# Side-chain changes in a nanobody against a DUF7768 domain-containing protein

The target is a DUF7768 domain-containing protein from Lachnospiraceae.

Target sequence: MQSKLCYICSPYRGDIERNTEYARELTRIALDCGYTPITPHLYLTQVLNEEDQEQREKGMAAGTELLKHCRYIFIGSRYGISEGMLAEIQIALEEGITELAQEKGGLVEVYGGQQA

Starting nanobody, numbered sequentially along the chain: QVQLVESGGGLVQAGGSLRLSCAASGSTSGINVMGWYRQAPGKQRELVAAIINDNYAVYADSVKGRFTISRGNAKNTVYLQMNSLSVEDTAVYYCAANEKGGLGGGGLSSKMKYWGQGTQVTVSS

Folding the sequences together gives this model.
Amino acid sequence: MQSKLCYICSPYRGDIERNTEYARELTRIALDCGYTPITPHLYLTQVLNEEDQEQREKGMAAGTELLKHCRYIFIGSRYGISEGMLAEIQIALEEGITELAQEKGGLVEVYGGQQA
Amino acid sequence: QVQLVESGGGLVQAGGSLRLSCAASGSTSGINVMGWYRQAPGKQRELVAAIINDNYAVYADSVKGRFTISRGNAKNTVYLQMNSLSVEDTAVYYCAANEKGGLGGGGLSSKMKYWGQGTQVTVSS
Repeated sequence: MQSKLCYICSPYRGDIERNTEYARELTRIALDCGYTPITPHLYLTQVLNEEDQEQREKGMAAGTELLKHCRYIFIGSRYGISEGMLAEIQIALEEGITELAQEKGGLVEVYGGQQA
Repeated sequence: QVQLVESGGGLVQAGGSLRLSCAASGSTSGINVMGWYRQAPGKQRELVAAIINDNYAVYADSVKGRFTISRGNAKNTVYLQMNSLSVEDTAVYYCAANEKGGLGGGGLSSKMKYWGQGTQVTVSS
């Protein structure tokens, strides 16, 4: 059985309220399209103090483990691409994780990178 | 450990083009993310474009279709081709780079590890 796990890649730091609402929106889109969304910045951030280096490292390791178990990544760029999102995209490329892009009619798989 | 040197900035009229270059030197074998940030007066530094590995580029929405990031043959150089420039593109442009595994996951951000000194781009109307 192929996995339907889809990592939700969007910002957190900065405007936390706006970014959290955006993450909820993306999570809902993936769910409505038949994927199983994994959105760690909706819950890991509730239990970790990012200003504590040890806790931040635990959060990063946990998010990385979750991402590596996903077949898909859905990248939400409405509010820019943060450094954390660059890290997640880098991992997705290394792990062969397939990008989903939002189009009319839902989410579609994107193959290959943009031209450099 | 890694040094980044930008070049190619300058004064250009609106509608014009510039090509920025960034050369990395030192212990570069682990670098697999390189990109450009910019900071305009009174604004926060923002990502303009980044290239991950050799072939995956991301862009700020404000520059898509006008700017192109690319890698040089040796993979230690990155270029930013900036076309259709406007006064809103006036900023100091910084090259930045990171190693594999130097960034975080889970939506928790980390900073790029290596930064250049910046090159000024000024677009006159």

Every structure and binding effect described here is computed rather than measured.

## The CDR3 and CDR2 loops

In the variant with leucine in place of Gly104, in the binder's CDR3, predicted recognition of the target is poorer than for the starting design. The glycine only grazes the target's Met60 and Ala87, and with leucine the binder cannot be placed reliably. The glycine-rich loop may need flexibility here, or may lack room for a branched side chain. The starting design remains the incumbent, the best design so far.

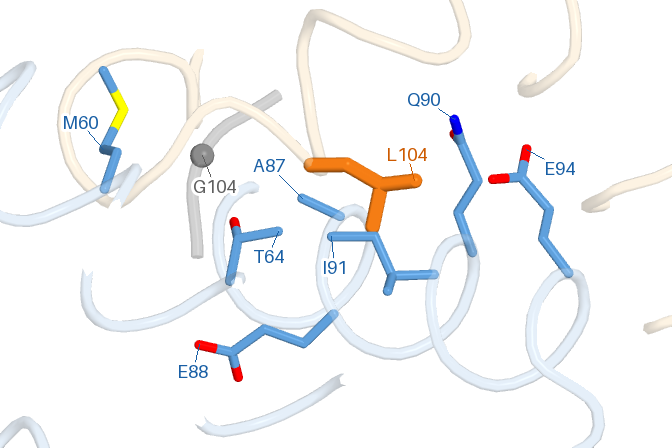
Leucine (orange) in place of Gly104 (gray), with the variant laid onto the earlier design's pose and target residues including Met60, Thr64 and Ala87 in blue. The close-ups each come from a single predicted structure, whose polar contacts are dashed; the text follows the consensus of the predictions, so the two can differ.

With tyrosine in place of Asp54 in CDR2, predicted binding deteriorates relative to the incumbent. The aspartate has no stable contact with the target, and the variant yields no dependable model of the complex. A small acid becomes a large aromatic residue, but the contacts do not explain why that matters. Asp54 stays.

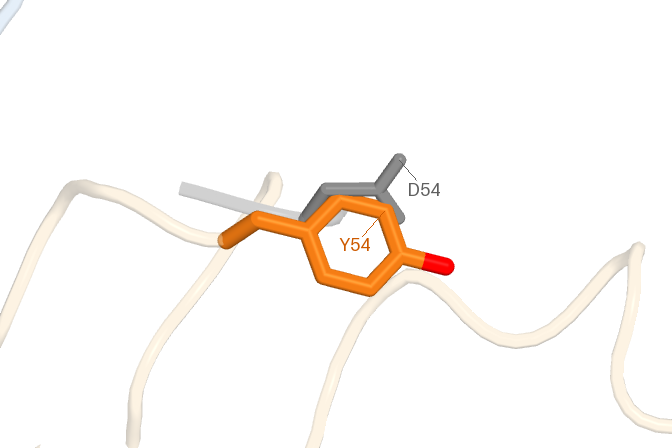
Tyrosine in place of Asp54, with no target residue close enough to be drawn.

With glutamate in place of Ser109 in CDR3, the binder is expected to hold the target more loosely than the incumbent does. The serine makes no lasting contact in this design, and the variant's position on the target is uncertain. Extra length or negative charge could be responsible. The change is dropped.

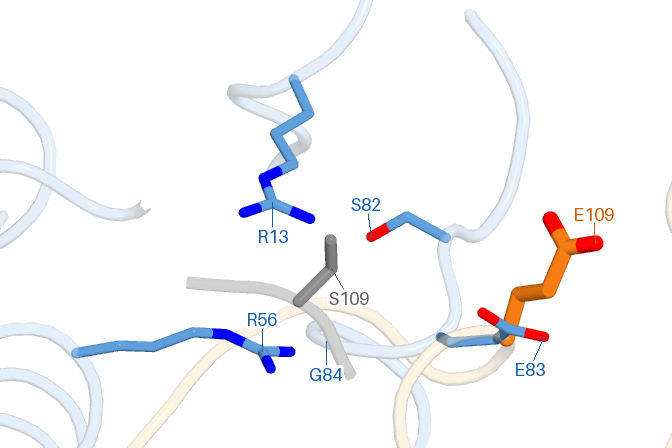
Glutamate in place of Ser109, laid onto the earlier design's pose, with the target's Arg13, Arg56 and Glu83.

Modelled binding improves with arginine in place of Val58 in CDR2. Valine rests against the target's Ile81, whereas arginine lies against Ile75 and forms a salt bridge with Glu99, both in strands of the target. Arginine probably suits this site because its hydrocarbon stem can cover a nonpolar surface while its charged tip reaches the acid.

Elsewhere, the binder's Val33 and Tyr56 gain contacts with the target's Leu86 and Gly112, respectively, and the backbone of the binder's own Glu99 hydrogen-bonds to target Gln90. Binder Leu103 loses contact with target Ala87. This variant becomes the incumbent.

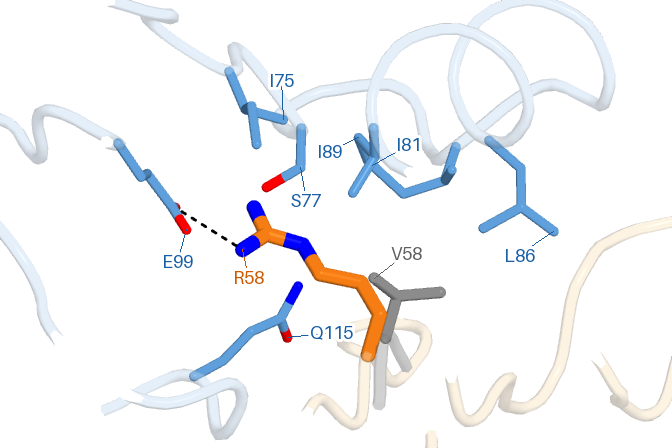
Arginine in place of Val58, with target residues including Ile75, Ile81 and Glu99.

By the model's reckoning, the variant with alanine in place of Gly105 in CDR3 is a weaker binder than the incumbent. The glycine brushes the target's Tyr7, Gly59, Met60, Gly63 and Glu88, while alanine keeps no consistent contact. Binder Asn32 loses its packing against target Gln90 and its hydrogen bond to target Glu94, and binder Val33 leaves target Leu86. New contacts from the binder's Asp61 and Lys111 to the target's Ser77 and Glu83 apparently do not compensate. Gly105 is kept.

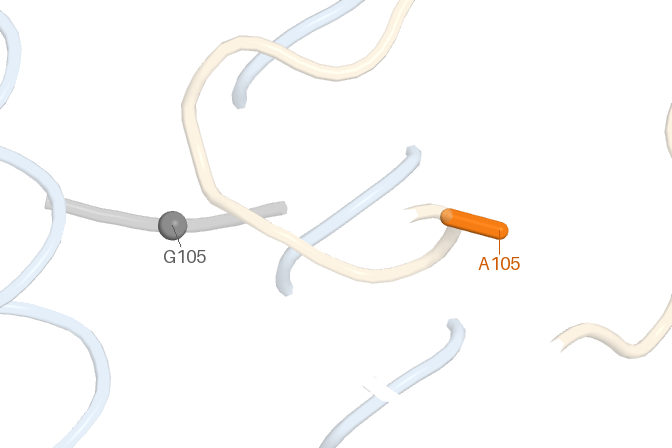
Alanine in place of Gly105, with the old binder laid onto the new pose and no target residue near enough to be drawn.

Histidine in place of Gly107, further along CDR3, is predicted to hurt binding severely. The glycine lightly touches the target's Tyr12, Arg13, His41, Thr45, Glu50 and Glu88, and no reliable pose emerges for the variant. These neighbors suggest an enclosed space that admits a bare backbone but not an imidazole ring. The incumbent is unchanged.

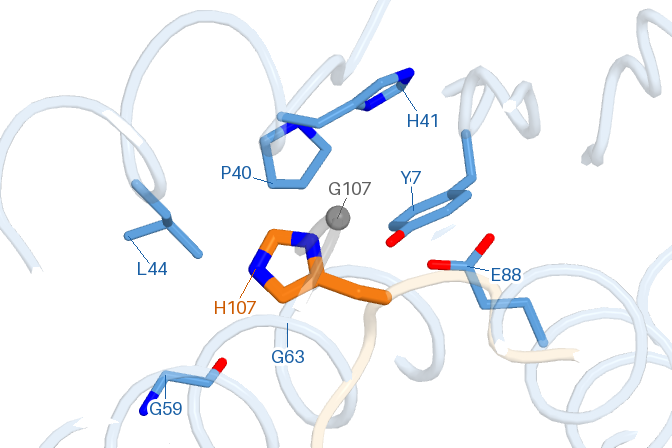
Histidine in place of Gly107, laid onto the earlier design's pose, with the target's Tyr7, Pro40, His41 and Glu88.

## The target's helices and the loops facing them

In the variant with leucine in place of Val33, in CDR1, predicted recognition of the target is better. Both residues lie against Leu86 and Gln90, one turn apart on a target helix, so the longer leucine may simply fill the same space more completely. Binder Leu103 also gains contact with target Ala61. The hydrogen bond from binder Asn32 to target Glu94 is lost, as is the contact of binder Tyr56 with target Gly112. Leu33 joins Arg58 in the incumbent.

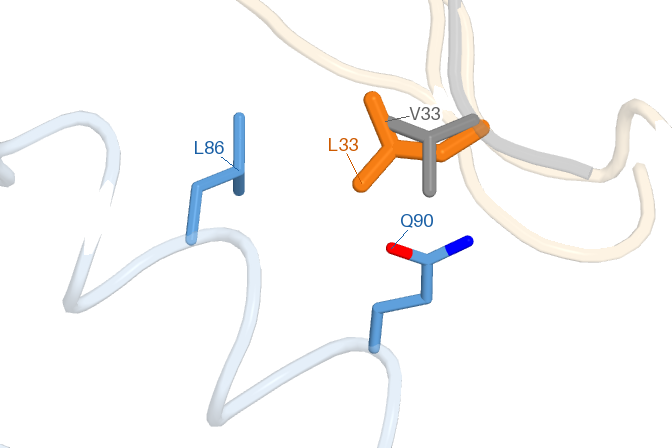
Leucine in place of Val33, with the target's Leu86 and Gln90.

When alanine in place of Gly105 is tested on this new incumbent, computed binding deteriorates. In the incumbent, the backbone of this CDR3 glycine now hydrogen-bonds to the backbone of target Gly84 and to target Glu88. Alanine exchanges these bonds for packing against the target's Gly63 and Glu88 and a backbone hydrogen bond to its Thr64. Meanwhile binder Leu103 leaves the target's Met60 and Ala61, and binder Gly104 loses its own backbone bond to Thr64. Even a methyl group seems enough to disturb how the loop sits, and glycine is again retained.

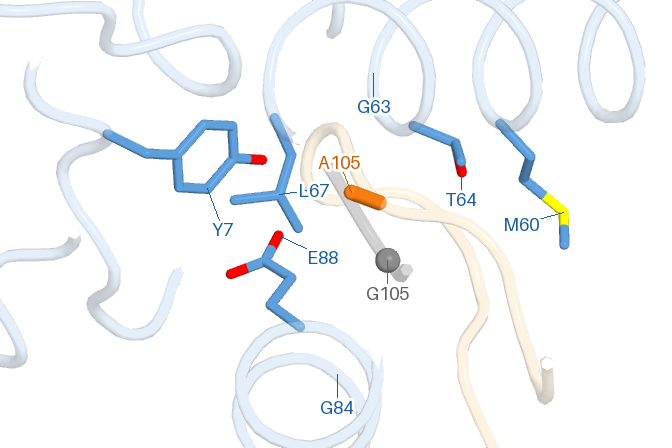
Alanine in place of Gly105, with target residues including Gly63, Thr64, Gly84 and Glu88.

With asparagine in place of Ile52 in CDR2, the binder is predicted to hold the target far more loosely than the incumbent does. Isoleucine covers Ile89, Gln90 and Leu93 on the target helix, and the variant has no trustworthy pose. Asparagine is similar in size but polar, so it is probably a poor partner for this largely hydrophobic patch. Ile52 stays.

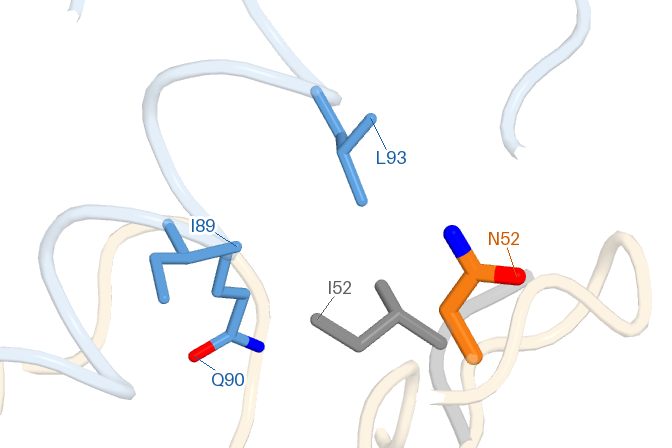
Asparagine in place of Ile52, laid onto the earlier design's pose, with the target's Ile89, Gln90 and Leu93.

## CDR3 beyond the glycine run

Predicted binding deteriorates sharply with tryptophan in place of the binder's Ser109. In the current incumbent, the serine lies against target Arg13 and hydrogen-bonds to it, while its backbone bonds to target Arg56. Tryptophan spreads over the target's Tyr12, Arg13, Glu50, Arg56 and Met60 without those hydrogen bonds. Binder Leu103 also comes away from the target's Met60 and Ala61, and binder Leu108 from its Glu50. Together with the glutamate variant, this suggests that the position needs a small side chain. The change is not kept.

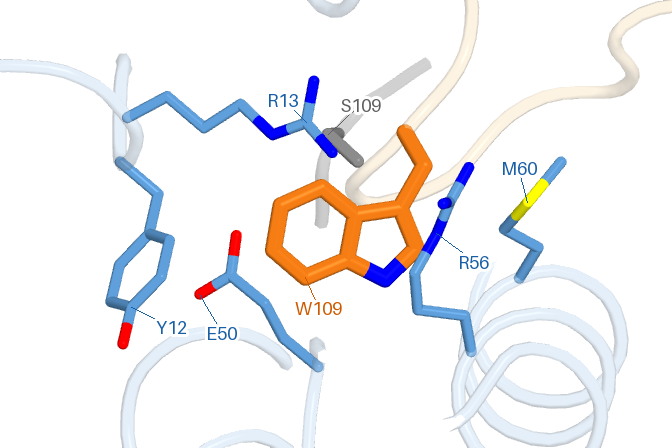
Tryptophan in place of Ser109, with the target's Tyr12, Arg13, Glu50, Arg56 and Met60.

The model rates the variant with tyrosine in place of Ser110, the next CDR3 residue, a stronger binder than the incumbent. Serine only skims the target's Met60, Glu83 and Gly84, whereas tyrosine settles against Glu83, Gly84 and Ala87 at the start of the target helix. Glycine and alanine leave a shallow surface that a flat ring can plausibly cover, and the other contacts are undisturbed. Tyr110 is carried forward with Leu33 and Arg58.

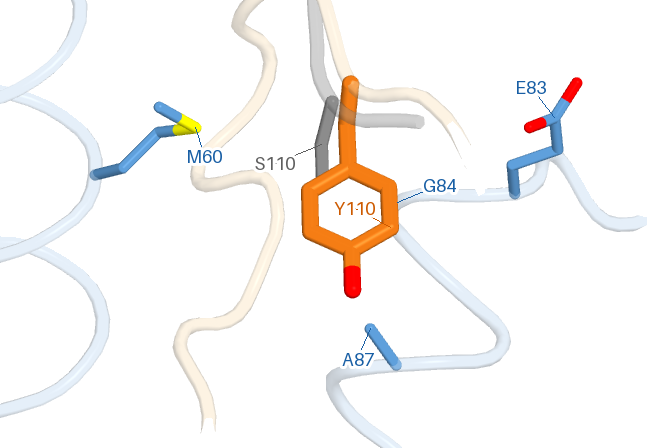
Tyrosine in place of Ser110, with the target's Met60, Glu83, Gly84 and Ala87.

## The target surface from Ile81 to Gln90

Tyrosine in place of Asn98, near the start of CDR3, greatly hurts modelled binding. Asparagine hydrogen-bonds to target Gln90, while tyrosine merely leans on it, and the binder shifts position. Binder Asn32 loses its own bond to Gln90, and the binder's framework residue Tyr37 leaves the target's Glu83 and Leu86. A new salt bridge from binder Lys100 to target Glu94 and a contact from binder Leu47 to target Leu86 do not appear to offset this. The incumbent stands.

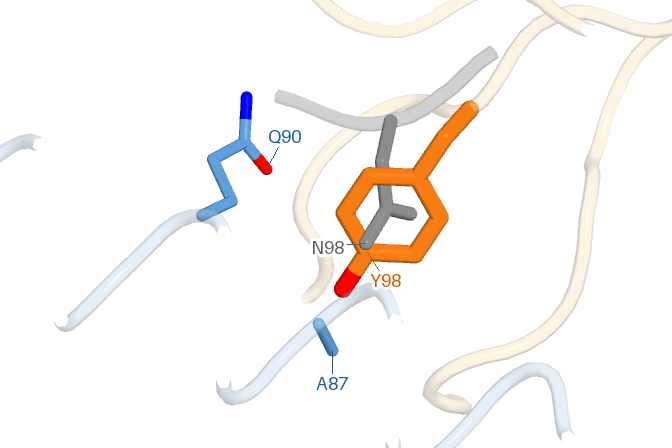
Tyrosine in place of Asn98, with the target's Ala87 and Gln90.

In the variant with glutamine in place of the same Asn98, predicted recognition is far poorer than the incumbent's. Glutamine keeps the amide and adds only a methylene group, yet it loses the bond to target Gln90 and finds no stable partner. The pose moves, taking binder Leu33 off the target's Leu86 and Gln90 and binder Tyr37 off its Glu83. The binder's Leu47 and Leu103 now meet target Leu86, and binder Asp61 bonds to target Ser77. Both replacements suggest that the short reach of asparagine matters, and it is retained.

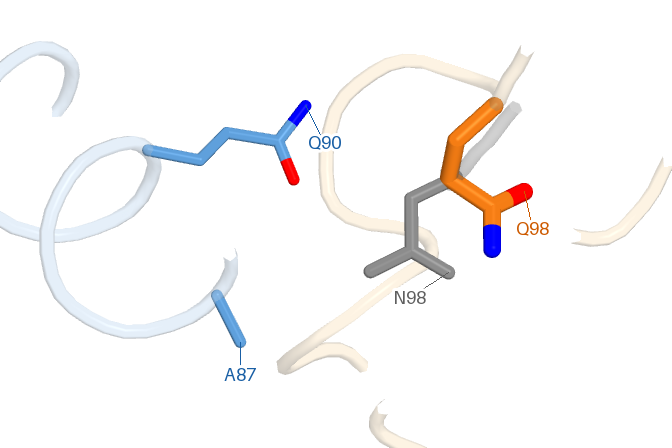
Glutamine in place of Asn98, with the target's Ala87 and Gln90.

With proline in place of Leu33 in CDR1, computed binding deteriorates steeply relative to the incumbent. Proline still touches the target's Leu86 and Gln90, but the binder's Asn32 and Asn98 lose their hydrogen bonds to Gln90. Target Leu86 loses binder Tyr37 and gains binder Met112. Proline restricts the backbone and lacks an amide hydrogen, which may misalign the neighboring residues. Leu33 stays.

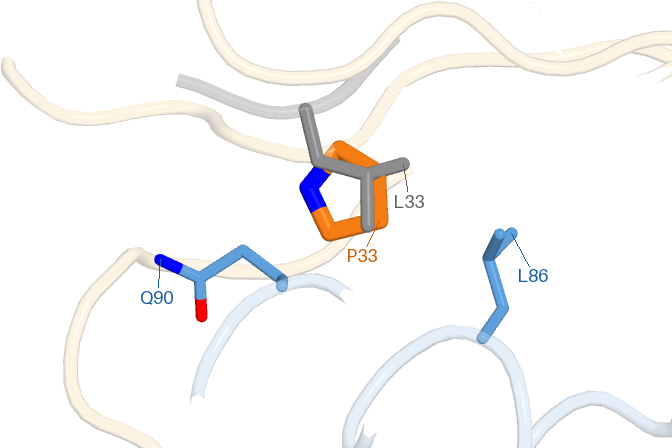
Proline in place of Leu33, with the target's Leu86 and Gln90.

With valine in place of Ala50 in CDR2, the binder is expected to grip the target much more loosely than the incumbent does. Either side chain contacts target Leu86, but with valine the binder is repositioned. Its Leu33 and Tyr37 leave Leu86, and Tyr37 also leaves target Glu83. Binder Leu103 moves against the target's Leu86 and Ala87, and binder Asp61 bonds to target Ser77. The added methyl groups probably crowd a space that is already filled. The change is dropped.

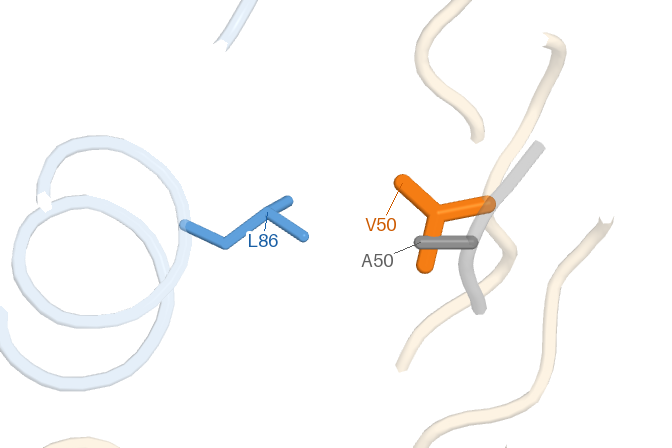
Valine in place of Ala50, with the target's Leu86.

Modelled binding deteriorates greatly with histidine in place of Leu33 in CDR1. Histidine keeps leucine's contacts with the target's Leu86 and Gln90 and adds a hydrogen bond to Gln90. However, binder Asn98 loses its bond to that glutamine, binder Tyr37 leaves Leu86, and the backbone of binder Gly101 releases target Glu94. The polar ring may compete with Asn98 for the same partner. Of the residues tried here, leucine seems best at filling the site while preserving the bond from Asn98, and it is kept.

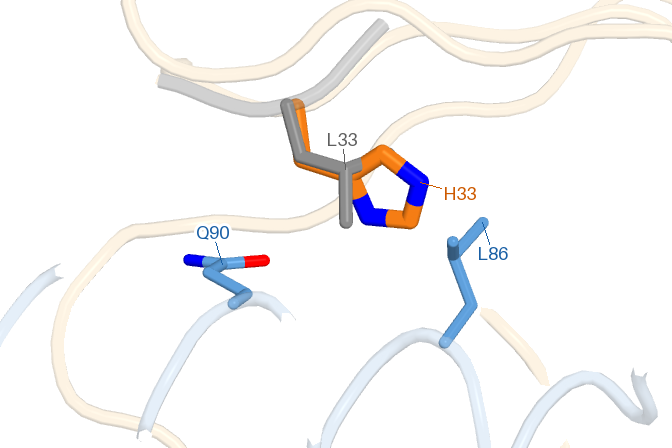
Histidine in place of Leu33, with the target's Leu86 and Gln90.

By the model's estimate, the variant with alanine in place of Arg58 in CDR2 is a weaker binder than the incumbent. Arginine here lies along the target's Ile75 and Ile81 and pairs with its Glu99. Alanine touches the target's Ile81 and Leu86 but cannot form a salt bridge. As the pose shifts, the binder's Leu33 and Tyr37 leave target Leu86, and binder Leu47 moves from target Ile81 to Glu83. The binder's Ile52 and Tyr56 gain the target's Leu86 and Ile75, respectively. Like the comparison with valine, this points to a need for length and positive charge. Arg58 is retained.

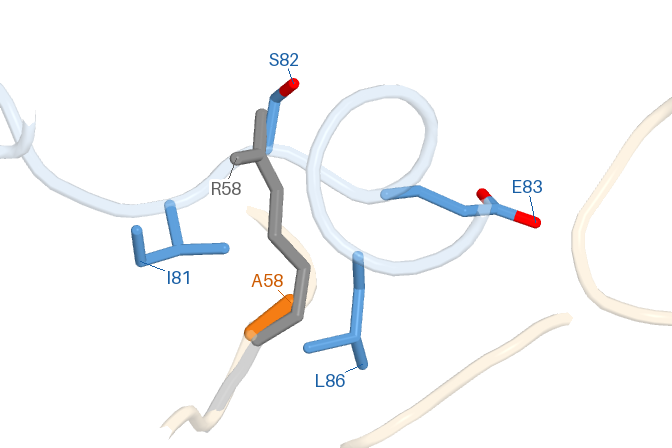
Alanine in place of Arg58, with the old binder laid onto the new pose and the target's Ile81, Ser82, Glu83 and Leu86.

## The whole interface

The best design overall carries leucine in place of Val33, arginine in place of Val58 and tyrosine in place of Ser110. It is predicted to bind far better than the starting design, and its interface is modelled with confidence.

Final sequence: QVQLVESGGGLVQAGGSLRLSCAASGSTSGINLMGWYRQAPGKQRELVAAIINDNYARYADSVKGRFTISRGNAKNTVYLQMNSLSVEDTAVYYCAANEKGGLGGGGLSYKMKYWGQGTQVTVSS

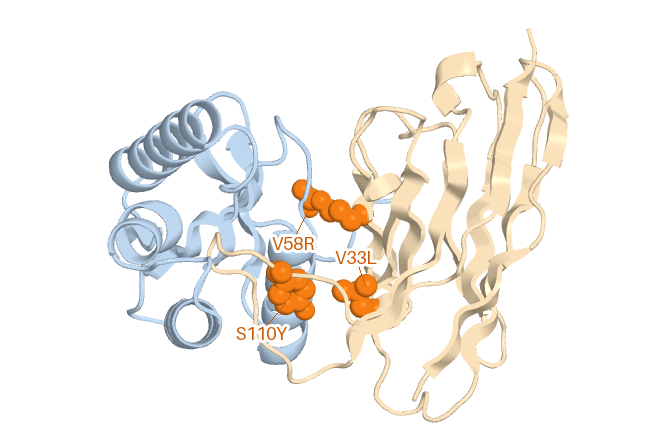
The final complex, with the target in pale blue, the binder in pale orange and the side chains that differ from the start as orange spheres.

The predictions favor a binder that fits closely along the target's helical stretch from Glu83 to Glu94. Target Leu86 is met by the binder's Leu33, Tyr37 and Ala50, with a preference for a sizeable aliphatic side chain at 33 and a small one at 50. The target's Ile89 and Leu93 are covered by binder Tyr56 and a hydrophobic residue at 52. Target Gln90 hydrogen-bonds to the binder's Asn32 and Asn98, and a short amide is favored at 98. An aromatic ring at binder position 110 suits the start of the helix, while a long, positive side chain at 58 reaches the target's Ile75 and Glu99.

In CDR3, the predictions favor glycine at 104, 105 and 107 and a small serine at 109. This appears to let the loop backbone bond to the target's Thr64, Gly84 and Glu88 while the binder's Leu103 and Leu108 lie against target Met60. They disfavor added bulk at those small CDR3 residues or at 50, longer side chains at 98, asparagine at 52, tyrosine at 54, proline or histidine at 33, and short nonpolar residues at 58.